The site on this bacterial periplasmic heavy metal sensor posed a mixed chemical problem. Oily side chains, which favor burial, lay beside arginines, which need water or polar partners, and beside loops with exposed backbone groups. A small helical binder of 75 residues had to accommodate them all.

Target sequence: MEDGAGSFGVRRPLRFMAHRLELREEQVAELAAILDEMKTERAQAAVDHRRSVGVFADALAGEAFDEKAALEAAASRVKSAERLRDAVVRTLKRTHALLDADQRKQLAYLLRSGQLTI

Starting binder: SSPEDVYEAYKQLVRRFFSEEKAEKILKELEEIMRKYGKTLSPEEIDDKLLDVAEKYFDDEDVYFAFMANLAFLP

Structure prediction before any mutation:
């Protein structure tokens, strides 16, 4: 059983988006790659978050609070957020380059109205 | 993200797009699919069945497009 990559990933929603946006096959492949990269970055961020929680737990469990470990884990959270920020902007930039003006307006409206969450 | 996380995100999306009454009905249908097929069908086949359920309840193509766009971006 294929884990992770297939569940609501890019297959059927991507085909619908491609049909609605009238993308060519090579453009569909590019959109799939863009979305896969974003999903990978979100998965890495989740791993980083889970690691930091473990460090915070260890810092609390000892006789003395391990302030150095806690500060390092907190700094790691900042770096993870910066990496995710960069991934979001890169995703949006590549998507912008892929779409024409009318399609850009549709996606922008979904974001502005709150109907699409990134 | 784990398969459980993705399924929870899908359920939250259903709650976001539909009234409480319709969302509850849809979510019950999703749970039946997971109970019947969760251990036997491939993830791809299960995803198709889950999407088929929600699709039946949309009557506006632009709203359906928004729903599908969110799914494409799901973690």
């Amino acid at each position: 059983m294929e884990d992770g990559a297939g569940s609501f990933g890019v297959r059927r929603p991507l085909r619908f988006m491609a049909h609605r946006l009238e993308l060519r096959e090579e453009q569909v492949a590019e959109l799939a790659a863009i979305l896969d990269e974003m999903k990978t970055e979100r998965a890495q961020a989740a791993v980083d978050h889970r690691r930091s929680v473990g460090v915070f737990a260890d810092a609390l469990a000892g006789e003395a609070f391990d302030e150095k470990a806690a500060l390092e884990a907190a700094a790691s959270r900042v770096k993870s957020a910066e990496r995710l920020r960069d991934a979001v902007v890169r995703t949006l930039k590549r998507t912008h380059a892929l779409l024409d003006a009318d399609q850009r307006k549709q996606l922008a409206y979904l974001l502005r109205s709150g109907q699409l969450t990134i | 993200s784990s398969p459980e996380d993705v399924y929870e995100a899908y359920k939250q999306l259903v709650r976001r797009f539909f009234s409480e009454e319709k969302a509850e009905k849809i979510l019950k249908e999703l749970e039946e699919i997971m109970r019947k097929y969760g251990k036997t069908l491939s993830p791809e086949e299960i995803d198709d069945k889950l999407l088929d359920v929600a699709e039946k309840y949309f009557d506006d193509e632009d709203v359906y497009f928004a729903f599908m766009a969110n799914l494409a971006f799901l973690p």

Every structure was a computer model, and every effect on binding was predicted from those models rather than measured. A script chose the swaps, always in the binder, and each variant was compared with the working design, the best up to that point.

## Position 62

The first swap was Asp62 to Phe, where helix 4 had formed a salt bridge with the target's Arg20. With it, the binder's predicted hold was essentially unchanged, and the starting design stayed. The ring rested against target Tyr109 and Leu110, while binder Glu61 lost its backbone hydrogen bond to Arg20. New packing may have offset the lost polar contacts.

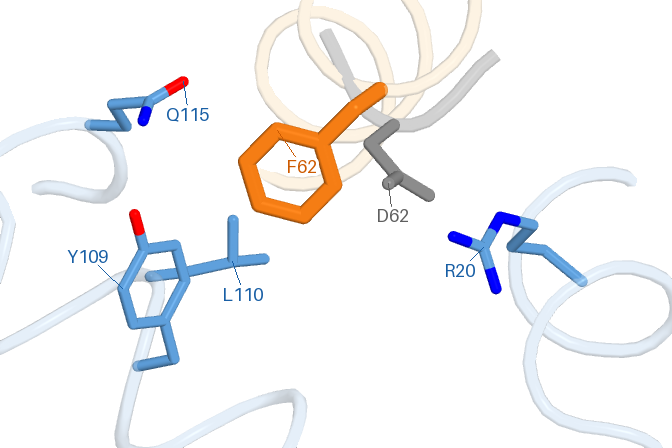
Asp62 to Phe near target Arg20, Tyr109 and Leu110, with the old side chain gray, the new one orange and the target blue. Here and below, any dashes link polar atoms that lie close in one sampled model; the description keeps to bonds found in a majority of the models.

## Positions 50, 51, 71 and 73

Next came Leu50 to Tyr, Leu51 to Val, Leu71 to Tyr and Phe73 to Ile. The leucines had all touched target Phe8, and Phe73 had lain against target Leu35, Leu116 and Ile118. This variant showed far poorer predicted binding and was dropped. It had no reliable placement on the target. Reshaping so many nonpolar contacts probably spoiled the fit, though no single swap could be blamed.

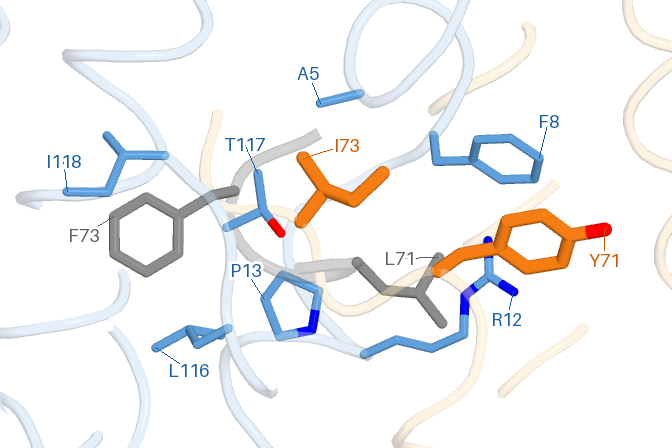
Phe73 to Ile and Leu71 to Tyr, with target Phe8, Pro13, Leu116 and Ile118.

## Position 16

Arg16 to Gln changed a helix 1 residue that hydrogen-bonded to target Thr117 and the backbone of Gly114 and Gln115. When it was introduced, predicted binding held steady, and the working design stood. Glutamine made no lasting contact, suggesting that those bonds were worth little more than bonds to water.

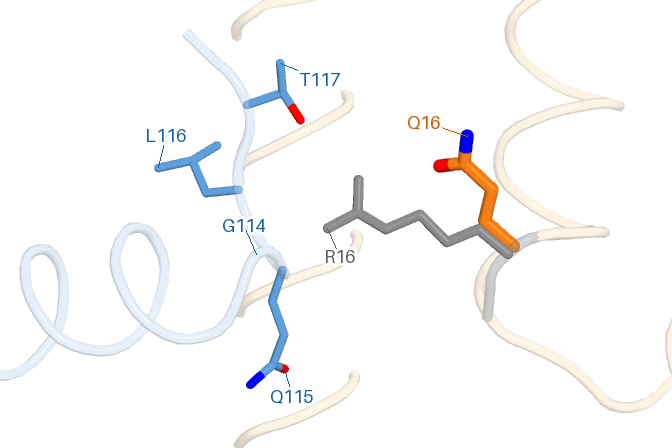
Arg16 to Gln beside target Gly114 through Thr117.

## Position 48

Asp48 to Glu lengthened a helix 3 residue that had a salt bridge and a backbone hydrogen bond with target Arg12. The modelled hold was about the same, so Asp stayed. Only the salt bridge survived, perhaps because the flexible arginine could accommodate either length.

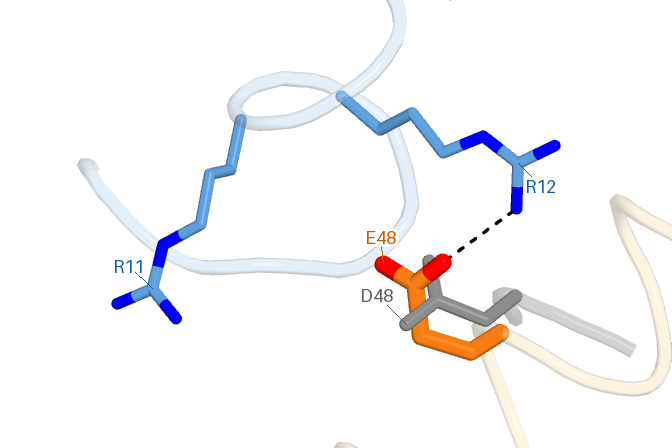
Asp48 to Glu with target Arg11 and Arg12.

## Position 10

Tyr10 to Asp replaced a helix 1 ring that leaned on target Phe8. The variant showed much poorer predicted binding and was discarded. No dependable binding arrangement emerged. A small charged group may have disrupted nonpolar packing, at the interface or within the binder itself.

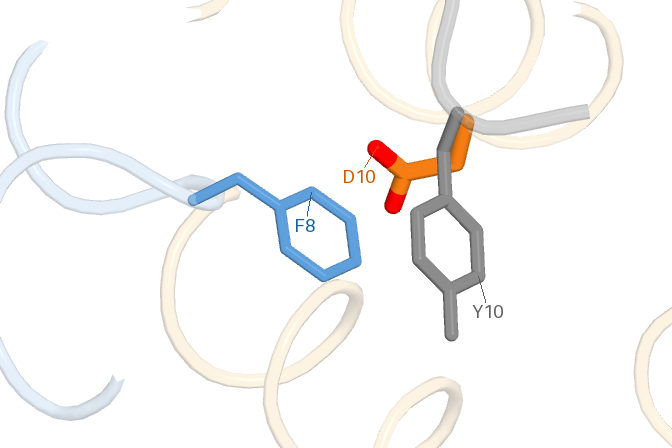
Tyr10 to Asp near target Phe8, with the variant laid onto the earlier design's pose.

## Position 47

Asp47 to Glu extended a helix 3 residue that touched target Phe8 and hydrogen-bonded to its backbone. When it entered the working design, predicted binding improved greatly, and the swap was kept.

Glu47 formed a salt bridge with target Arg11 and packed against Pro13. Binder Leu71 gained a backbone hydrogen bond to Arg11, and binder Ala72 met target Pro13 and Leu14. Meanwhile, binder Val6, Tyr10 and Leu50 let go of Phe8. One extra methylene apparently gave the acid enough reach to favor a different arrangement of this target loop.

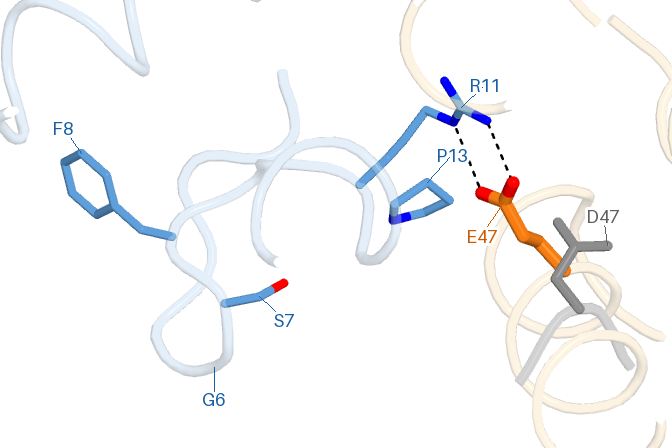
Asp47 to Glu with target Phe8, Arg11 and Pro13.

## Position 48 again

Asp48 to Asn removed a charge paired with target Arg12. The predicted hold barely changed, and Asp was retained. Asparagine only grazed the arginine, but binder Asp52 and Glu55 also paired with it and probably compensated.

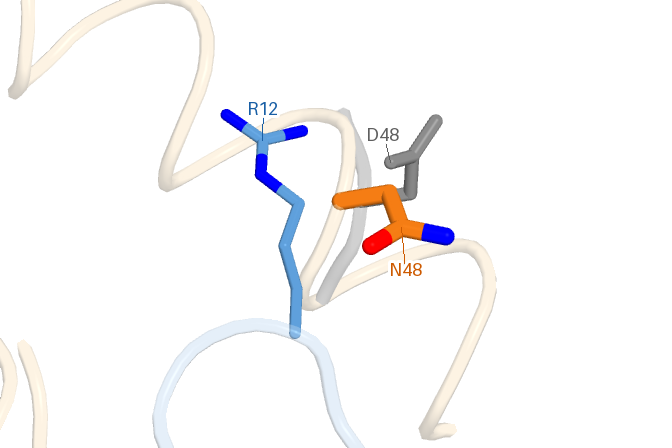
Asp48 to Asn beside target Arg12.

## Positions 47, 51, 72 and 73

This variant combined Glu47 to Asp, Leu51 to Asp, Ala72 to Leu and Phe73 to Leu. Glu47 had paired with target Arg11, Leu51 had lain on Arg12 and Pro13, and the other two had covered the target's nonpolar patch around Met17. It showed far poorer predicted binding and was rejected.

Asp47 lost steady contact, and Asp51 no longer reached Pro13. Leu72 added target Leu35, but Leu73 kept only Leu116 of the ring's packing partners. Undoing the earlier gain at 47 probably contributed, alongside the thinner packing.

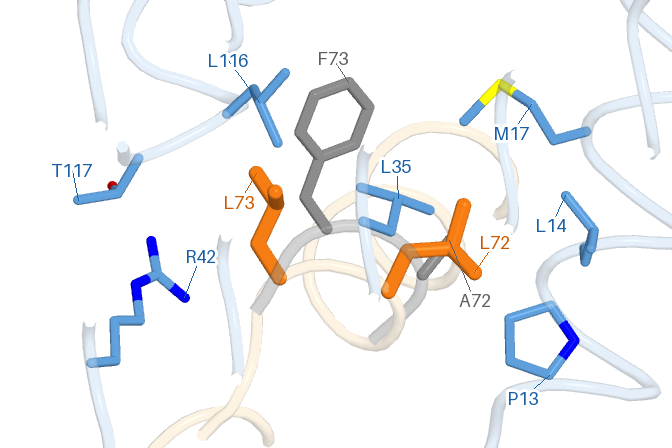
Phe73 to Leu and Ala72 to Leu, with target Pro13, Leu14, Met17, Leu35 and Leu116.

## Positions 16, 44, 72 and 75

The swaps were Arg16 to Lys, Glu44 to Asp, Ala72 to Val and Pro75 to Leu. Arg16 had bonded to the target's Gly114 loop, Ala72 had touched target Pro13, Leu14 and Met17, and the others had no steady partner. When these were introduced, predicted binding improved, and all four were carried forward.

Lys16 preserved the hydrogen bonds, Asp44 brushed target Arg11, and Leu75 made a backbone hydrogen bond to target Lys39. Val72 kept alanine's partners and may have filled the space better, although the credit could not be divided.

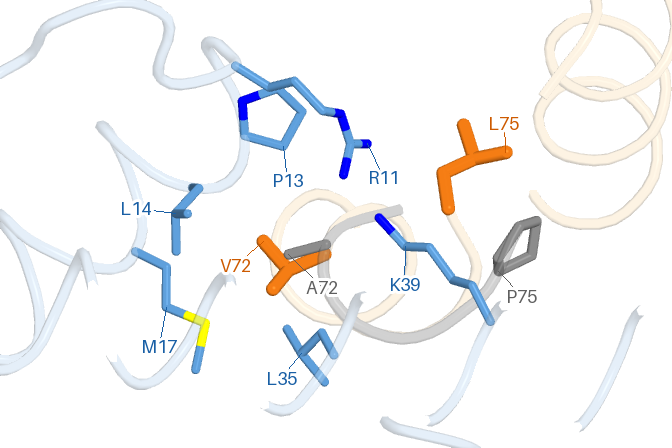
Ala72 to Val and Pro75 to Leu, with target Pro13, Leu14, Met17 and Lys39.

## Positions 44, 51 and 64

Asp44 to Tyr, Leu51 to Met and Tyr64 to Arg altered residues by target Arg11, Pro13 and Phe16, respectively. With them, the predicted hold loosened, and none was kept. Tyr44 packed on Arg11 and the other two retained their partners, but binder Glu55 lost its salt bridge to target Arg12. That loss may have contributed.

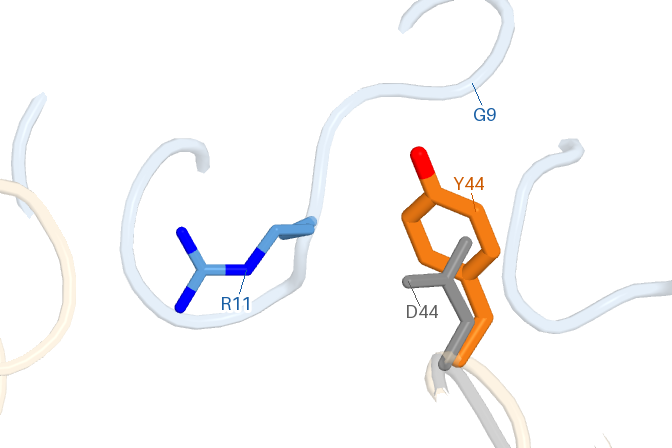
Asp44 to Tyr near target Gly9 and Arg11.

## Position 51

Leu51 to Met was then tried alone, where leucine had rested on target Arg12 and Pro13. This variant showed poorer predicted binding, so leucine stayed. Methionine touched the same residues, and binder Leu75 even gained contact with target Arg11, so the contacts did not explain the decline. Perhaps the branched, less flexible leucine fitted better.

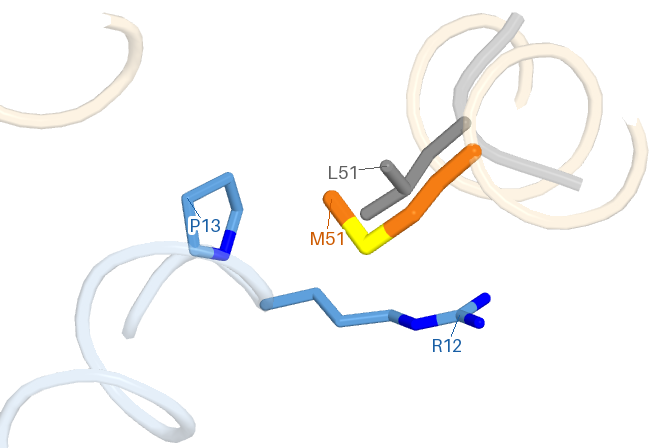
Leu51 to Met against target Arg12 and Pro13.

## Positions 61, 71 and 75

Glu61 to Pro, Leu71 to Ile and Leu75 to Gly changed residues with backbone hydrogen bonds to target Arg20, Arg11 and Lys39, respectively. When they were introduced, predicted binding declined, and they were set aside. Pro61 kept its bond, but Ile71 and Gly75 lost theirs, as did binder Lys16 with target Gly114. A new bond from binder Ser1 to target Lys39 apparently could not compensate.

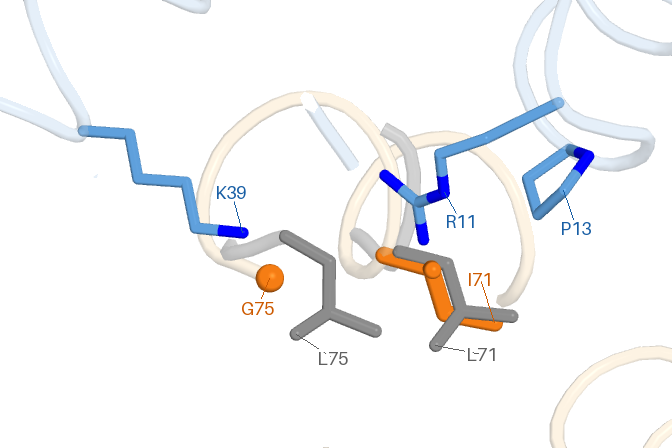
Leu71 to Ile and Leu75 to Gly, with target Arg11, Pro13 and Lys39.

## Position 66

Ala66 to Ser added a hydroxyl where helix 4 touched target Gln115. The computed hold was about the same, and alanine remained. Serine bonded to the Gln115 backbone, but binder Lys16 lost its bonds to that loop's backbone, and binder Glu61 its bond to target Arg20. The changes seemed to cancel.

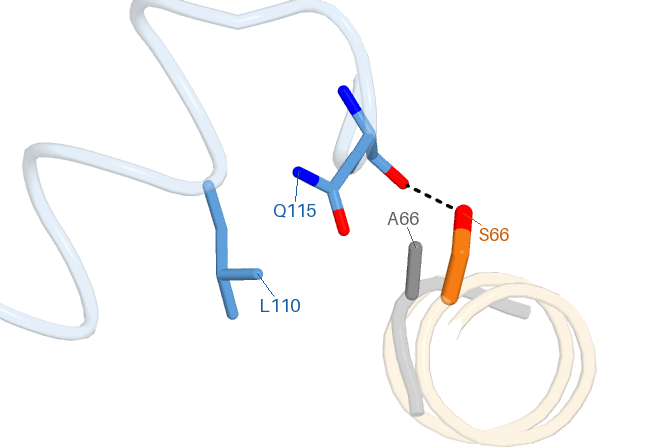
Ala66 to Ser with target Leu110 and Gln115.

## Positions 48, 69 and 70

Here the swaps were Asp48 to Asn, Ala69 to Val and Asn70 to Ser. Asp48 had paired with target Arg12, Ala69 had skimmed Met17, Leu110 and Leu116, and Asn70 had bonded to the target's backbone at Gln115 and Thr117. The variant showed poorer predicted binding and was not adopted.

Asn48 lost the salt bridge, Val69 packed on Met17 and Leu110, and Ser70 lost both the Thr117 bond and packing on Leu116. Since Asn48 alone had been neutral, the shortened side chain at 70 was a plausible suspect.

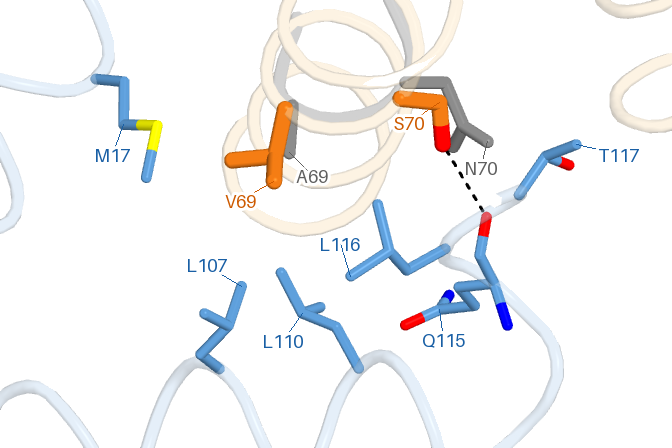
Ala69 to Val and Asn70 to Ser, with target Met17, Leu110 and Gln115 through Thr117.

## Position 39

Lys39 to Gly changed a binder loop residue with no steady target contact. When it was introduced, predicted binding held steady, and lysine stayed. Glycine made no contact either, as suited a position away from the interface.

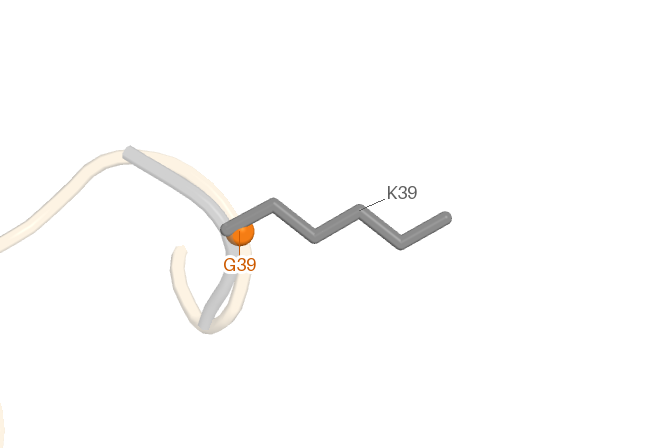
The binder's Lys39 to Gly swap, with no target residue close enough to draw.

## Positions 59, 63 and 69

This variant joined Asp59 to Thr, Val63 to Ile and Ala69 to Val. Only Ala69 had reached the target, lightly, at Met17, Leu110 and Leu116. With these swaps, the predicted hold tightened, and the variant became the working design.

Val69 packed against those same residues, while Thr59 and Ile63 stayed clear. Binder Lys16 traded its bond to target Gln115 for packing, and binder Phe73 left Met17. Valine plausibly filled a nonpolar gap, but it had also appeared in a losing variant and was never tested alone.

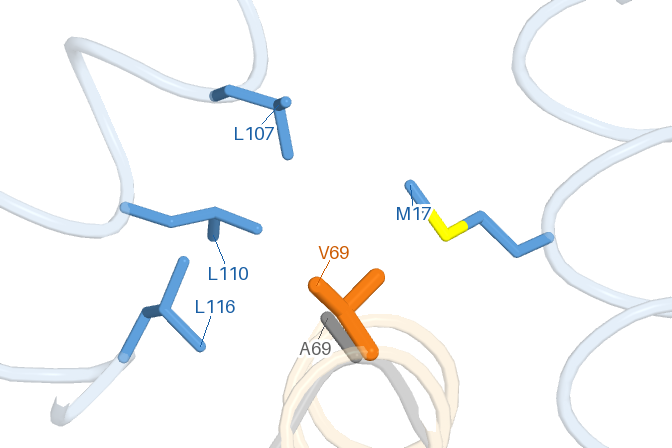
Ala69 to Val among target Met17, Leu107, Leu110 and Leu116.

## Positions 17, 64, 69 and 75

Phe17 to Tyr, Tyr64 to Asp, Val69 to Ile and Leu75 to Glu came together. The old residues had, respectively, grazed target Gln115, packed on Phe16, packed around Met17 and bonded to Lys39. The variant showed far poorer predicted binding and was dropped. It found no convincing position on the target, possibly because of a charge against Phe16 or crowding at 69.

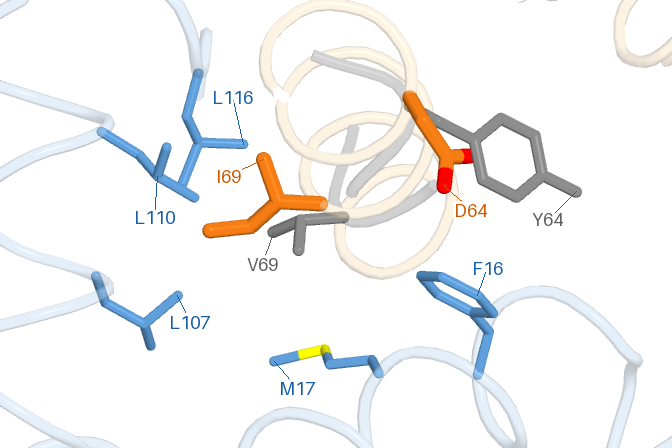
Val69 to Ile and Tyr64 to Asp near target Phe16, Met17 and Leu110, laid onto the earlier design's pose.

## Positions 16, 47, 62 and 75

The swaps were Lys16 to Glu, Glu47 to Asp, Asp62 to Glu and Leu75 to Gln. The old residues had engaged the target's Gly114 loop, Arg11, Arg20 and Lys39, respectively. When these were introduced, predicted binding declined sharply, and the working design stood. The complex could not be modelled with confidence. Shortening Glu47 was again suspect, as was facing backbone carbonyls with an acid at 16.

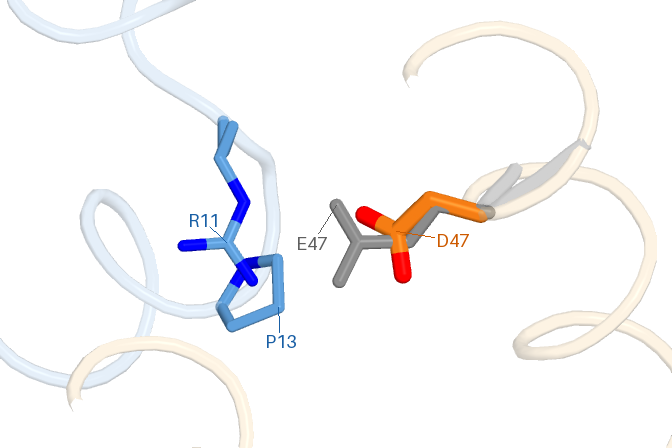
Glu47 to Asp near target Arg11 and Pro13, laid onto the earlier design's pose.

## What the target favored

The best design carried Lys16, Asp44, Glu47, Thr59, Ile63, Val69, Val72 and Leu75. Its interface was modelled confidently, and its predicted binding far exceeded the starting design's.

Final binder: SSPEDVYEAYKQLVRKFFSEEKAEKILKELEEIMRKYGKTLSPDEIEDKLLDVAEKYFTDEDIYFAFMVNLVFLL

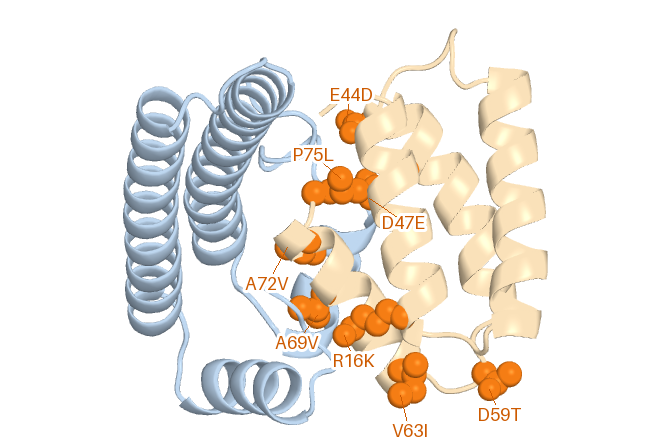
The final complex, with the target pale blue, the binder pale orange and side chains that differ from the start as orange spheres.

The predictions most clearly favored glutamate at binder position 47, long enough to reach target Arg11 and Pro13, and leucine over methionine at 51. Binder acids at 48, 52 and 55 surrounded target Arg12, although the charge at 48 was dispensable.

Helix 4 carried the nonpolar interface. Binder Tyr64, Phe65 and Met68 covered target Phe16, the valines at 69 and 72 flanked Met17, and Phe73 reached Leu35, Leu107, Leu116 and Ile118. Binder Asn70, Leu71 and Leu75 added hydrogen bonds involving backbone groups. Support for these choices came from the modelled contacts and combined swaps, so it was less direct.

Positions 16, 39, 62 and 66 each tolerated a lone swap. The predictions argued against aspartate at 10 or 47 and, more tentatively, against charges at 51 or 64 and smaller side chains at 70 or 73.